# Fitting a nanobody to Csx3

How do you bind a surface that is both oily and charged? That is the problem at our site on Csx3, an archaeal CRISPR-associated protein. Its hydrophobic side chains favor burial, while their acidic neighbors favor staying in water.

Here is the target: MLSFKTRELDDFVLVHFEITSPIEPSILKSLKPPEVNPKKGVVLSGRGPVWLYGFLAHYYHPTAWVATYDPRLGAVVVQSHVPGVAPGDVFEINLEEVLV

And here is our starting nanobody: QVQLQESGGGLVQPGGSLRLSCAASGFTLGNYGMSWVRQAPGEGREWVSYIRAKDGSTYYADSVKGRFTIARDNVKNTLYLLMDSLKSDDTAVYYCARAVGAPRTGGKLFSYDVWGQGTQVTVSS

Structure prediction before any mutation:
Amino acid sequence: MLSFKTRELDDFVLVHFEITSPIEPSILKSLKPPEVNPKKGVVLSGRGPVWLYGFLAHYYHPTAWVATYDPRLGAVVVQSHVPGVAPGDVFEINLEEVLV
Amino acid sequence: QVQLQESGGGLVQPGGSLRLSCAASGFTLGNYGMSWVRQAPGEGREWVSYIRAKDGSTYYADSVKGRFTIARDNVKNTLYLLMDSLKSDDTAVYYCARAVGAPRTGGKLFSYDVWGQGTQVTVSS
């Protein structure tokens, strides 16, 4: 089972997913990730398969920028449409506090 | 609930000094990165300084390096900005803000979820 939580902040929306039971790639045929403010960046977080991250990063490509959360590094920007944010930029997020 | 309240602003002459305070309530200040951000009349917000939660590392905008010092007192749950060698260009409303995102490598992105009301600093010449 796949579920989403979102938290909107000043400059980005955190899109967090949780997987409580095994998922098959066929879920992508009907998956509707949360709608977000497209003027903000998106940070994707959650423990899950690479193909889900690929899908979500593509889904949110119209937003200001997209980052994926790495527990060792922080949010790693993978795509950006705006100046001042570039792929390879890394920023810290207090994930535990944001998700509360 | 979660609140930030700045104080310590005022009128000073160029070359003077001020200490701004930011009292935090409803959360433990030492668990969050914290910034000072200023806004001059008719201008956008300008980031001034940041202190990291975990290791207390401090960072400054080029315009204030060597003149300003950010510090925190975890016993009083208060953030400070010590401002020396003040210039007319430092005239602004100064806000403290609680960071939920801060740059680590490459960028200058900050994200804040709590802002104070601001305190006015005026450097008259």

All structures and binding changes come from a computer model's assessment of each variant, not from measurement. Numbering runs sequentially along each chain, with no antibody scheme. A script picks the mutations, always in the binder, and applies them to the current lead. Our first lead is the starting nanobody, which the model cannot place reliably, so we cannot say what its residues touch.

## T105I+Y112R

We begin in CDR3, the third binding loop, making a threonine hydrophobic and a tyrosine positive. Once these mutations are made, the binder is predicted to grip more loosely than the current lead. Its placement stays uncertain, so contacts offer no explanation.

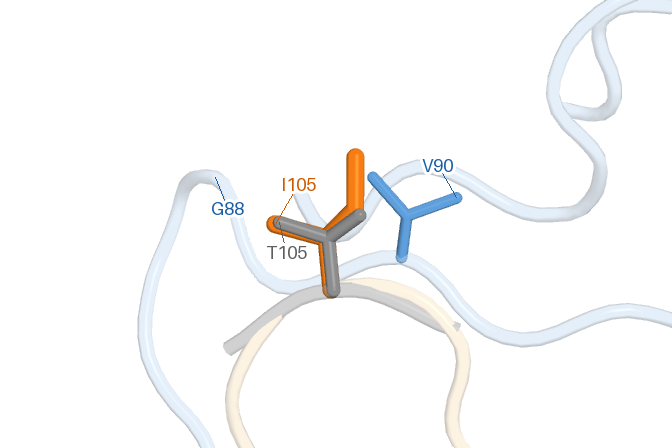
T105I is shown with target G88 and V90, with the old side chain gray, the new one orange and target residues blue. Dashes in these pictures mark polar contacts in a single prediction; only those that persist from model to model count as bonds in the text.

## V100F+P103I

This design adds an aromatic ring to CDR3 and removes a proline. In the model, it appears to impair binding. Extra bulk or lost rigidity could be responsible, but we have no dependable structure to check.

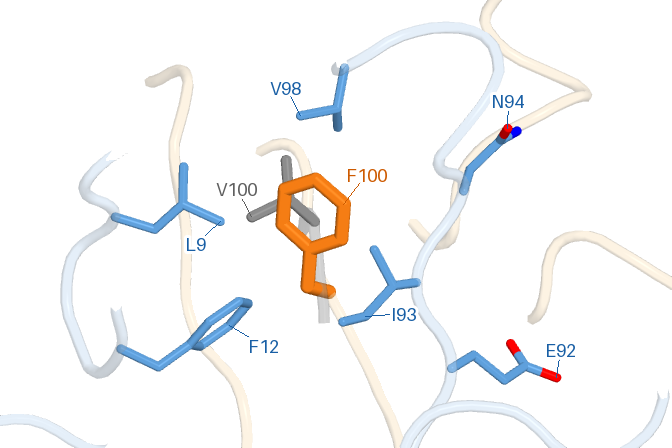
V100F is shown with target residues including F12, I93 and V98.

## R104F+G106K

Here CDR3 trades an arginine for phenylalanine and a flexible glycine for lysine. Predicted binding is lower, with the pose unresolved. Net charge is unchanged, so the cause presumably lies elsewhere.

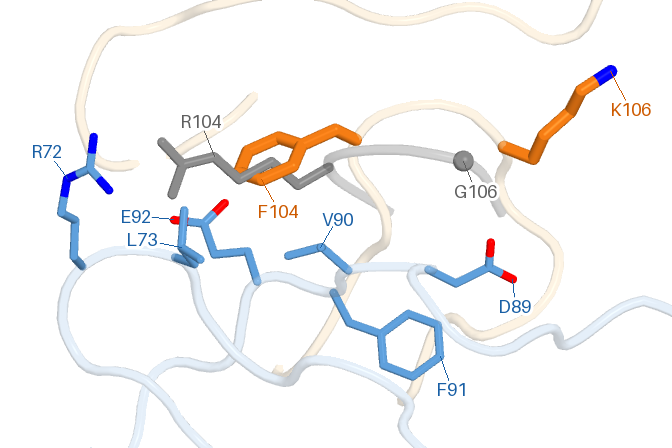
R104F+G106K appears with target residues including L73, D89 and E92.

## N31T+L109Q

Next, a CDR1 asparagine becomes threonine, and a CDR3 leucine becomes polar glutamine. As a result, computed affinity decreases. Losing hydrophobic surface may matter, though no reliable contacts confirm it.

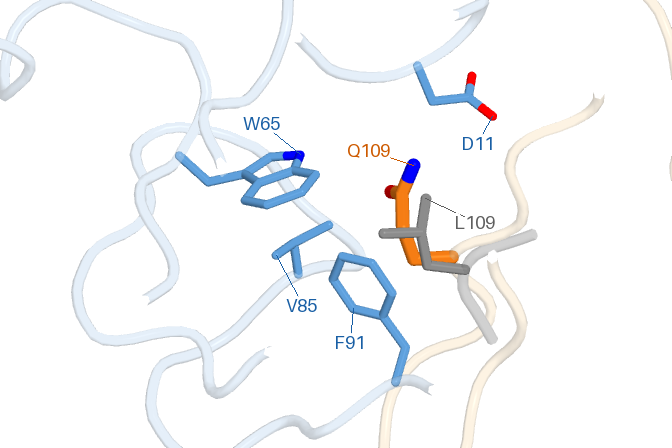
L109Q is drawn with target D11, W65, V85 and F91.

## G106N+F110N

Asparagines now replace a glycine and a phenylalanine in CDR3. Under these mutations, modelled binding is worse. The placement is too doubtful to tell us why.

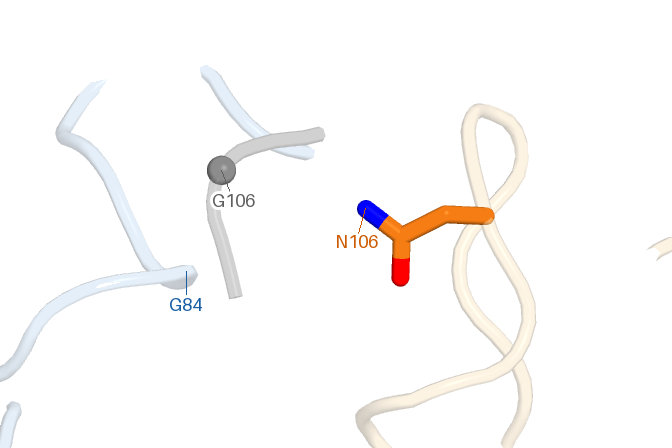
G106N is shown with target G84, with the old binder overlaid on the new pose.

## G30S+T105S

Now serines go into CDR1 and CDR3. The binder is expected to grip about as tightly as the current lead, which we keep. We can read contacts this time: S30 has no lasting partner, while S105 forms a backbone-to-backbone hydrogen bond with target V90. Such a bond needs no particular side chain, which may explain the tolerance.

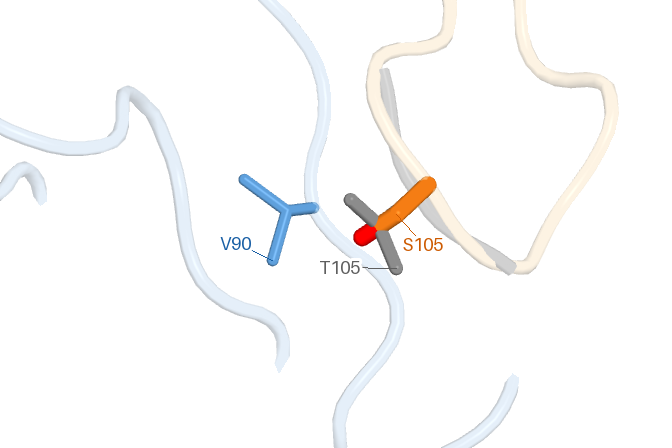
T105S appears beside target V90.

## V100P+L109P

Prolines replace two hydrophobic CDR3 residues. As modelled, this impairs binding and gives no trustworthy pose. Proline restricts the backbone and removes its hydrogen bond donor, either of which could hurt.

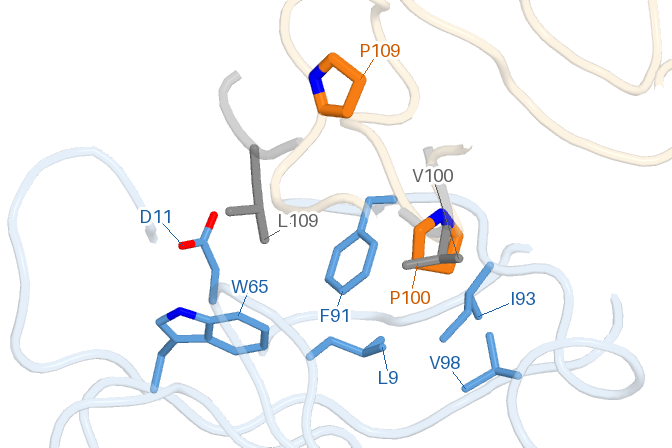
V100P+L109P is shown with target residues including W65, F91 and V98.

## N31F+F110H

CDR1 gains a phenylalanine, while CDR3 swaps one for histidine. For this pair, computed binding is lower. Without a settled structure, we cannot assign a cause.

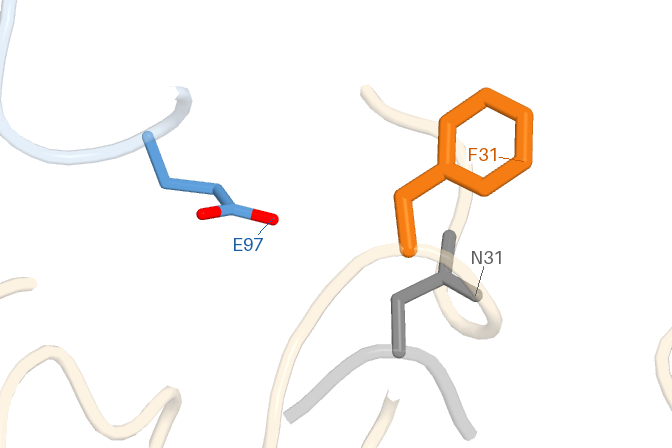
N31F is drawn with target E97.

## L109I

What about simply moving a side-chain branch in CDR3? Predicted affinity holds, and the lead is unchanged. I109 rests against target W65, V85 and F91. That hydrophobic patch seems a natural match, yet the swap alone brings no clear gain.

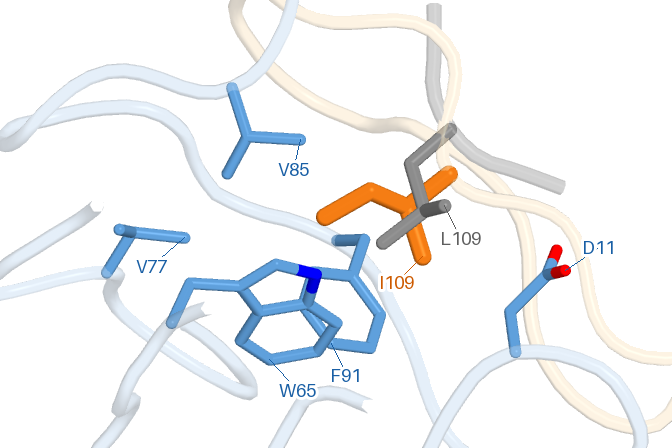
L109I appears with target residues including W65, V85 and F91.

## N31S

This design shortens a polar CDR1 side chain. Under N31S, modelled binding is unaffected, and we leave it behind. The pose remains uncertain, so we learn little about this position.

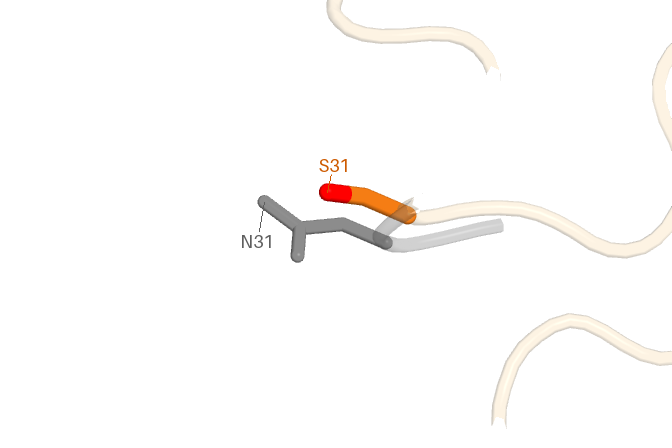
N31S is shown with no target residue near enough to draw.

## Y32Q+D113M

A CDR1 tyrosine becomes glutamine, and a CDR3 aspartate becomes neutral methionine. The predicted grip is about as tight as that of the current lead, which stays. Q32 hydrogen-bonds to target E97, and M113 lies against the same glutamate. Apparently, reaching E97 is not enough in itself.

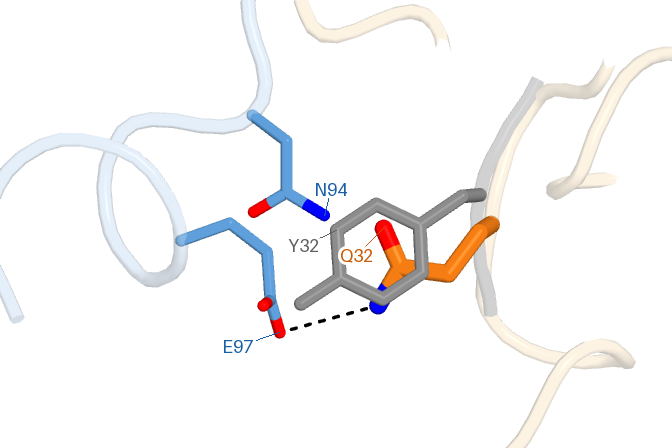
Y32Q is drawn with target N94 and E97.

## G107H+F110Y

In CDR3, a glycine becomes histidine and a phenylalanine gains a hydroxyl. The model suggests that this impairs binding, without resolving contacts. Every design replacing F110 has fared worse, although each carries a second mutation.

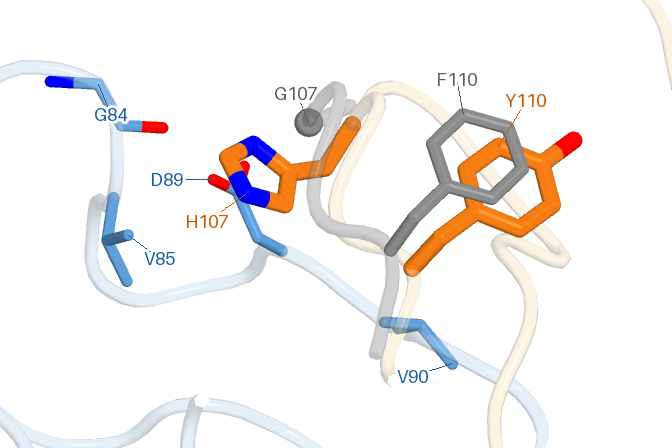
G107H+F110Y appears with target G84, V85, D89 and V90.

## L109I+D113S

The isoleucine returns to CDR3, now with serine replacing the aspartate. For this pair, predicted binding is higher, and it becomes the current lead.

I109 again meets target W65, V85 and F91, while S113 hydrogen-bonds to target E97. Since L109I alone changes little, D113S makes the difference in this background. It plausibly replaces repulsion between acids with a hydrogen bond. Whether it also needs the isoleucine is untested.

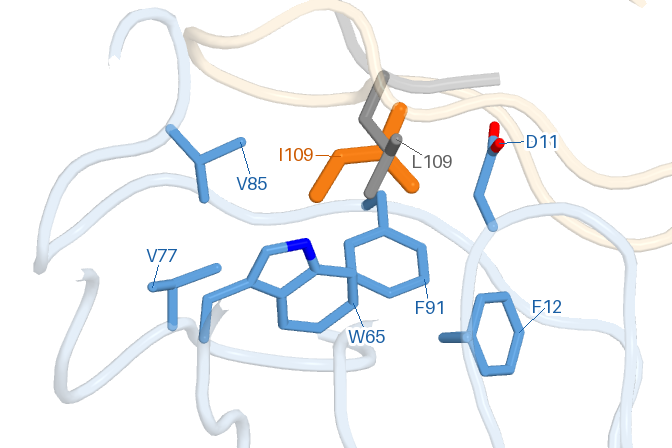
L109I is shown with target residues including F12, W65, V85 and F91.

## R104K+T105K

Two CDR3 neighbors become lysines. In the lead, both form backbone hydrogen bonds with target V90 and lean against it. R104 also bonds to the backbone of target R72 and L73, and contacts L73, F91 and E92. As a result of the mutations, computed affinity increases, and we carry both forward.

The lysines keep the V90 interactions, and K104 retains the L73 bond and F91 contact. Its predecessor's other contacts go, as does one between binder S111 and target L9. Those losses don't explain a gain, but added positive charge may suit this acidic site.

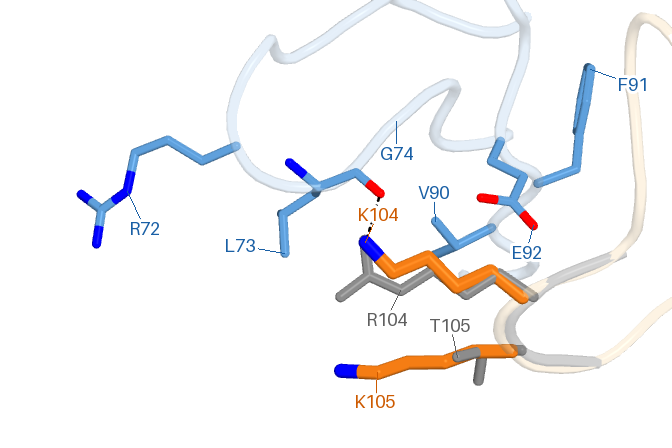
R104K+T105K appears with target residues including L73, V90 and E92.

## R52Y+R98Y

Tyrosines replace R52 in CDR2 and R98 in CDR3, which form salt bridges with target E92 and E97, respectively. Under these mutations, predicted binding is far worse, and the model can no longer place the binder reliably. Losing the charge pairs is the likely reason, though we cannot separate their contributions.

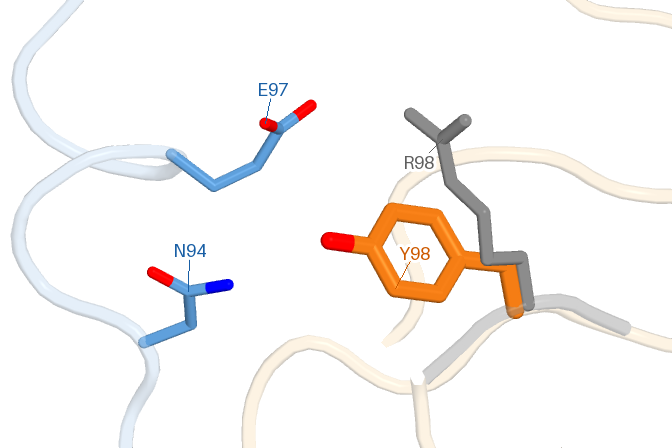
R98Y is drawn with target N94 and E97.

## V100I+K104V

Here V100 grows to isoleucine and K104 becomes valine. V100 touches target E97 and V98 and pairs its backbone with N94, while K104 reaches target L73, V90 and F91. Once both are changed, the binder is expected to grip more loosely than the current lead.

I100 keeps its contacts and adds target L9. V104 keeps V90 and F91 and touches E92, but loses the L73 bond and the positive charge. Those losses may be the cost, although I100 could also contribute.

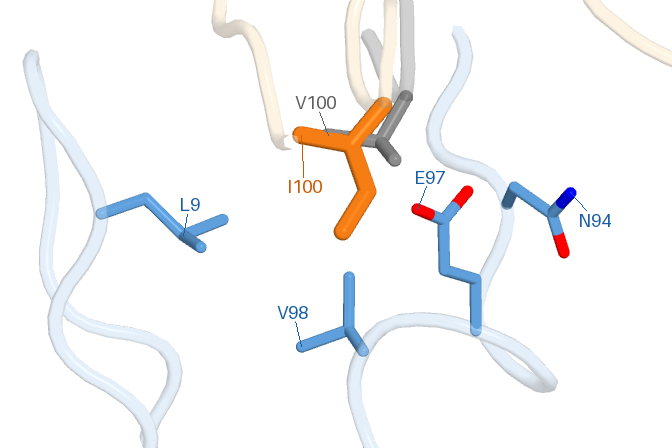
V100I is shown with target L9, N94, E97 and V98.

## G101A

We add a methyl group to a CDR3 glycine that only grazes target E92 and I93. In the model, this appears to enhance binding greatly, giving us a new lead.

A101 nestles against target F12, F91 and I93, while binder S111 loses touch with F12. This time we can credit a single mutation. The methyl probably fills a hydrophobic gap, and alanine may also steady the loop.

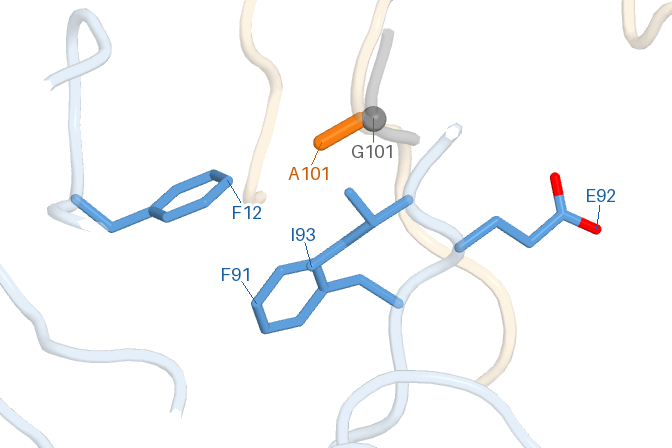
G101A appears with target F12, F91, E92 and I93.

## A102G+K105T

Next door, A102 loses its methyl, and K105 reverts to threonine. Their backbones pair with target E92 and V90, respectively, and K105 also leans on V90. For this design, computed binding is steady, so the lead stays.

Both backbone bonds survive. Binder G107, F110 and S111 gain contacts with target D89, D11 and D10, respectively, while A101 and K104 lose target F91. The gains and losses may cancel.

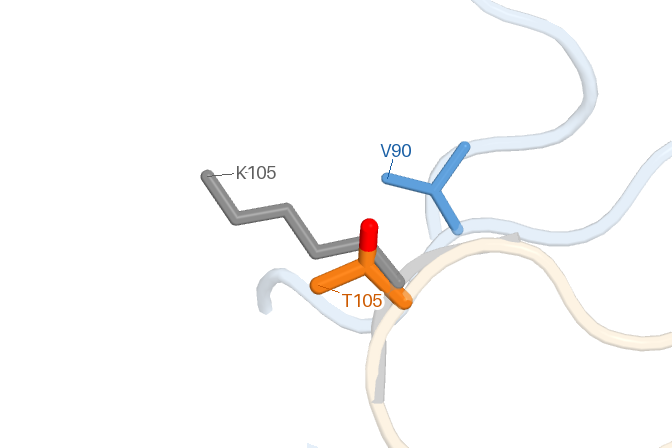
K105T is drawn beside target V90.

## R98P+Y112H

In CDR3, proline replaces the arginine paired with target E97, and histidine replaces a tyrosine that skims target D10. As a result, predicted affinity decreases sharply.

H112 still skims D10, but P98 has no stable partner, and binder S113 loses its bond to E97. New contacts from binder Y32 to E97, and from Y50 and K104 to target E92, do not compensate. Both large drops involve replacing R98, which points to its salt bridge, although neither design isolates it.

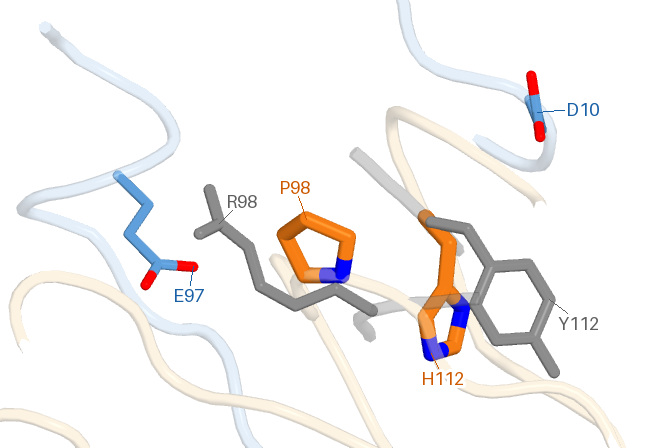
R98P+Y112H is shown with target D10 and E97.

## G101A+R104K+T105K+L109I+D113S

These mutations make up our best design. It is predicted to bind far better than the start, with moderate confidence in the interface.

Its sequence is: QVQLQESGGGLVQPGGSLRLSCAASGFTLGNYGMSWVRQAPGEGREWVSYIRAKDGSTYYADSVKGRFTIARDNVKNTLYLLMDSLKSDDTAVYYCARAVAAPKKGGKIFSYSVWGQGTQVTVSS

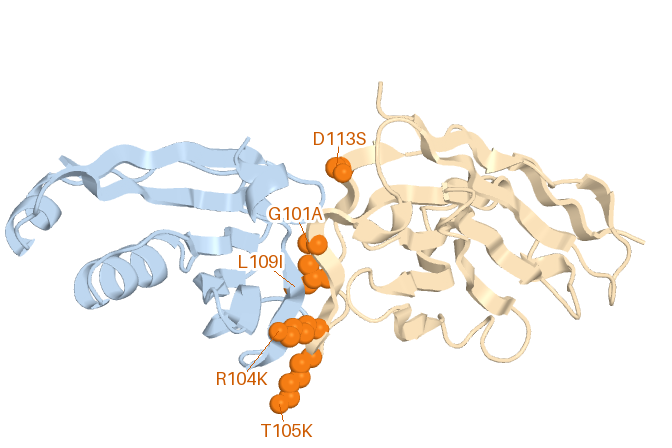
The whole complex shows the target in pale blue and the binder in pale orange, with mutated side chains as orange spheres.

So what does Csx3 want from a binder? The predictions favor a CDR3 whose backbone, at positions 100, 102, 104 and 105, hydrogen-bonds along target V90, E92 and N94. They favor a small hydrophobic alanine at 101, against target F12, F91 and I93, and accommodate isoleucine at 109, on the patch around target W65.

Around that core, they favor partners for the acids: arginine at 52 for target E92, and arginine at 98 with serine at 113 for target E97. Lysines at 104 and 105 help as a pair, though 105 seems tolerant.

They argue against giving up those salt bridges, introducing prolines into CDR3, making 104 hydrophobic or replacing F110. Each of those warnings comes from paired mutations, so treat them as cautions still to be tested one position at a time.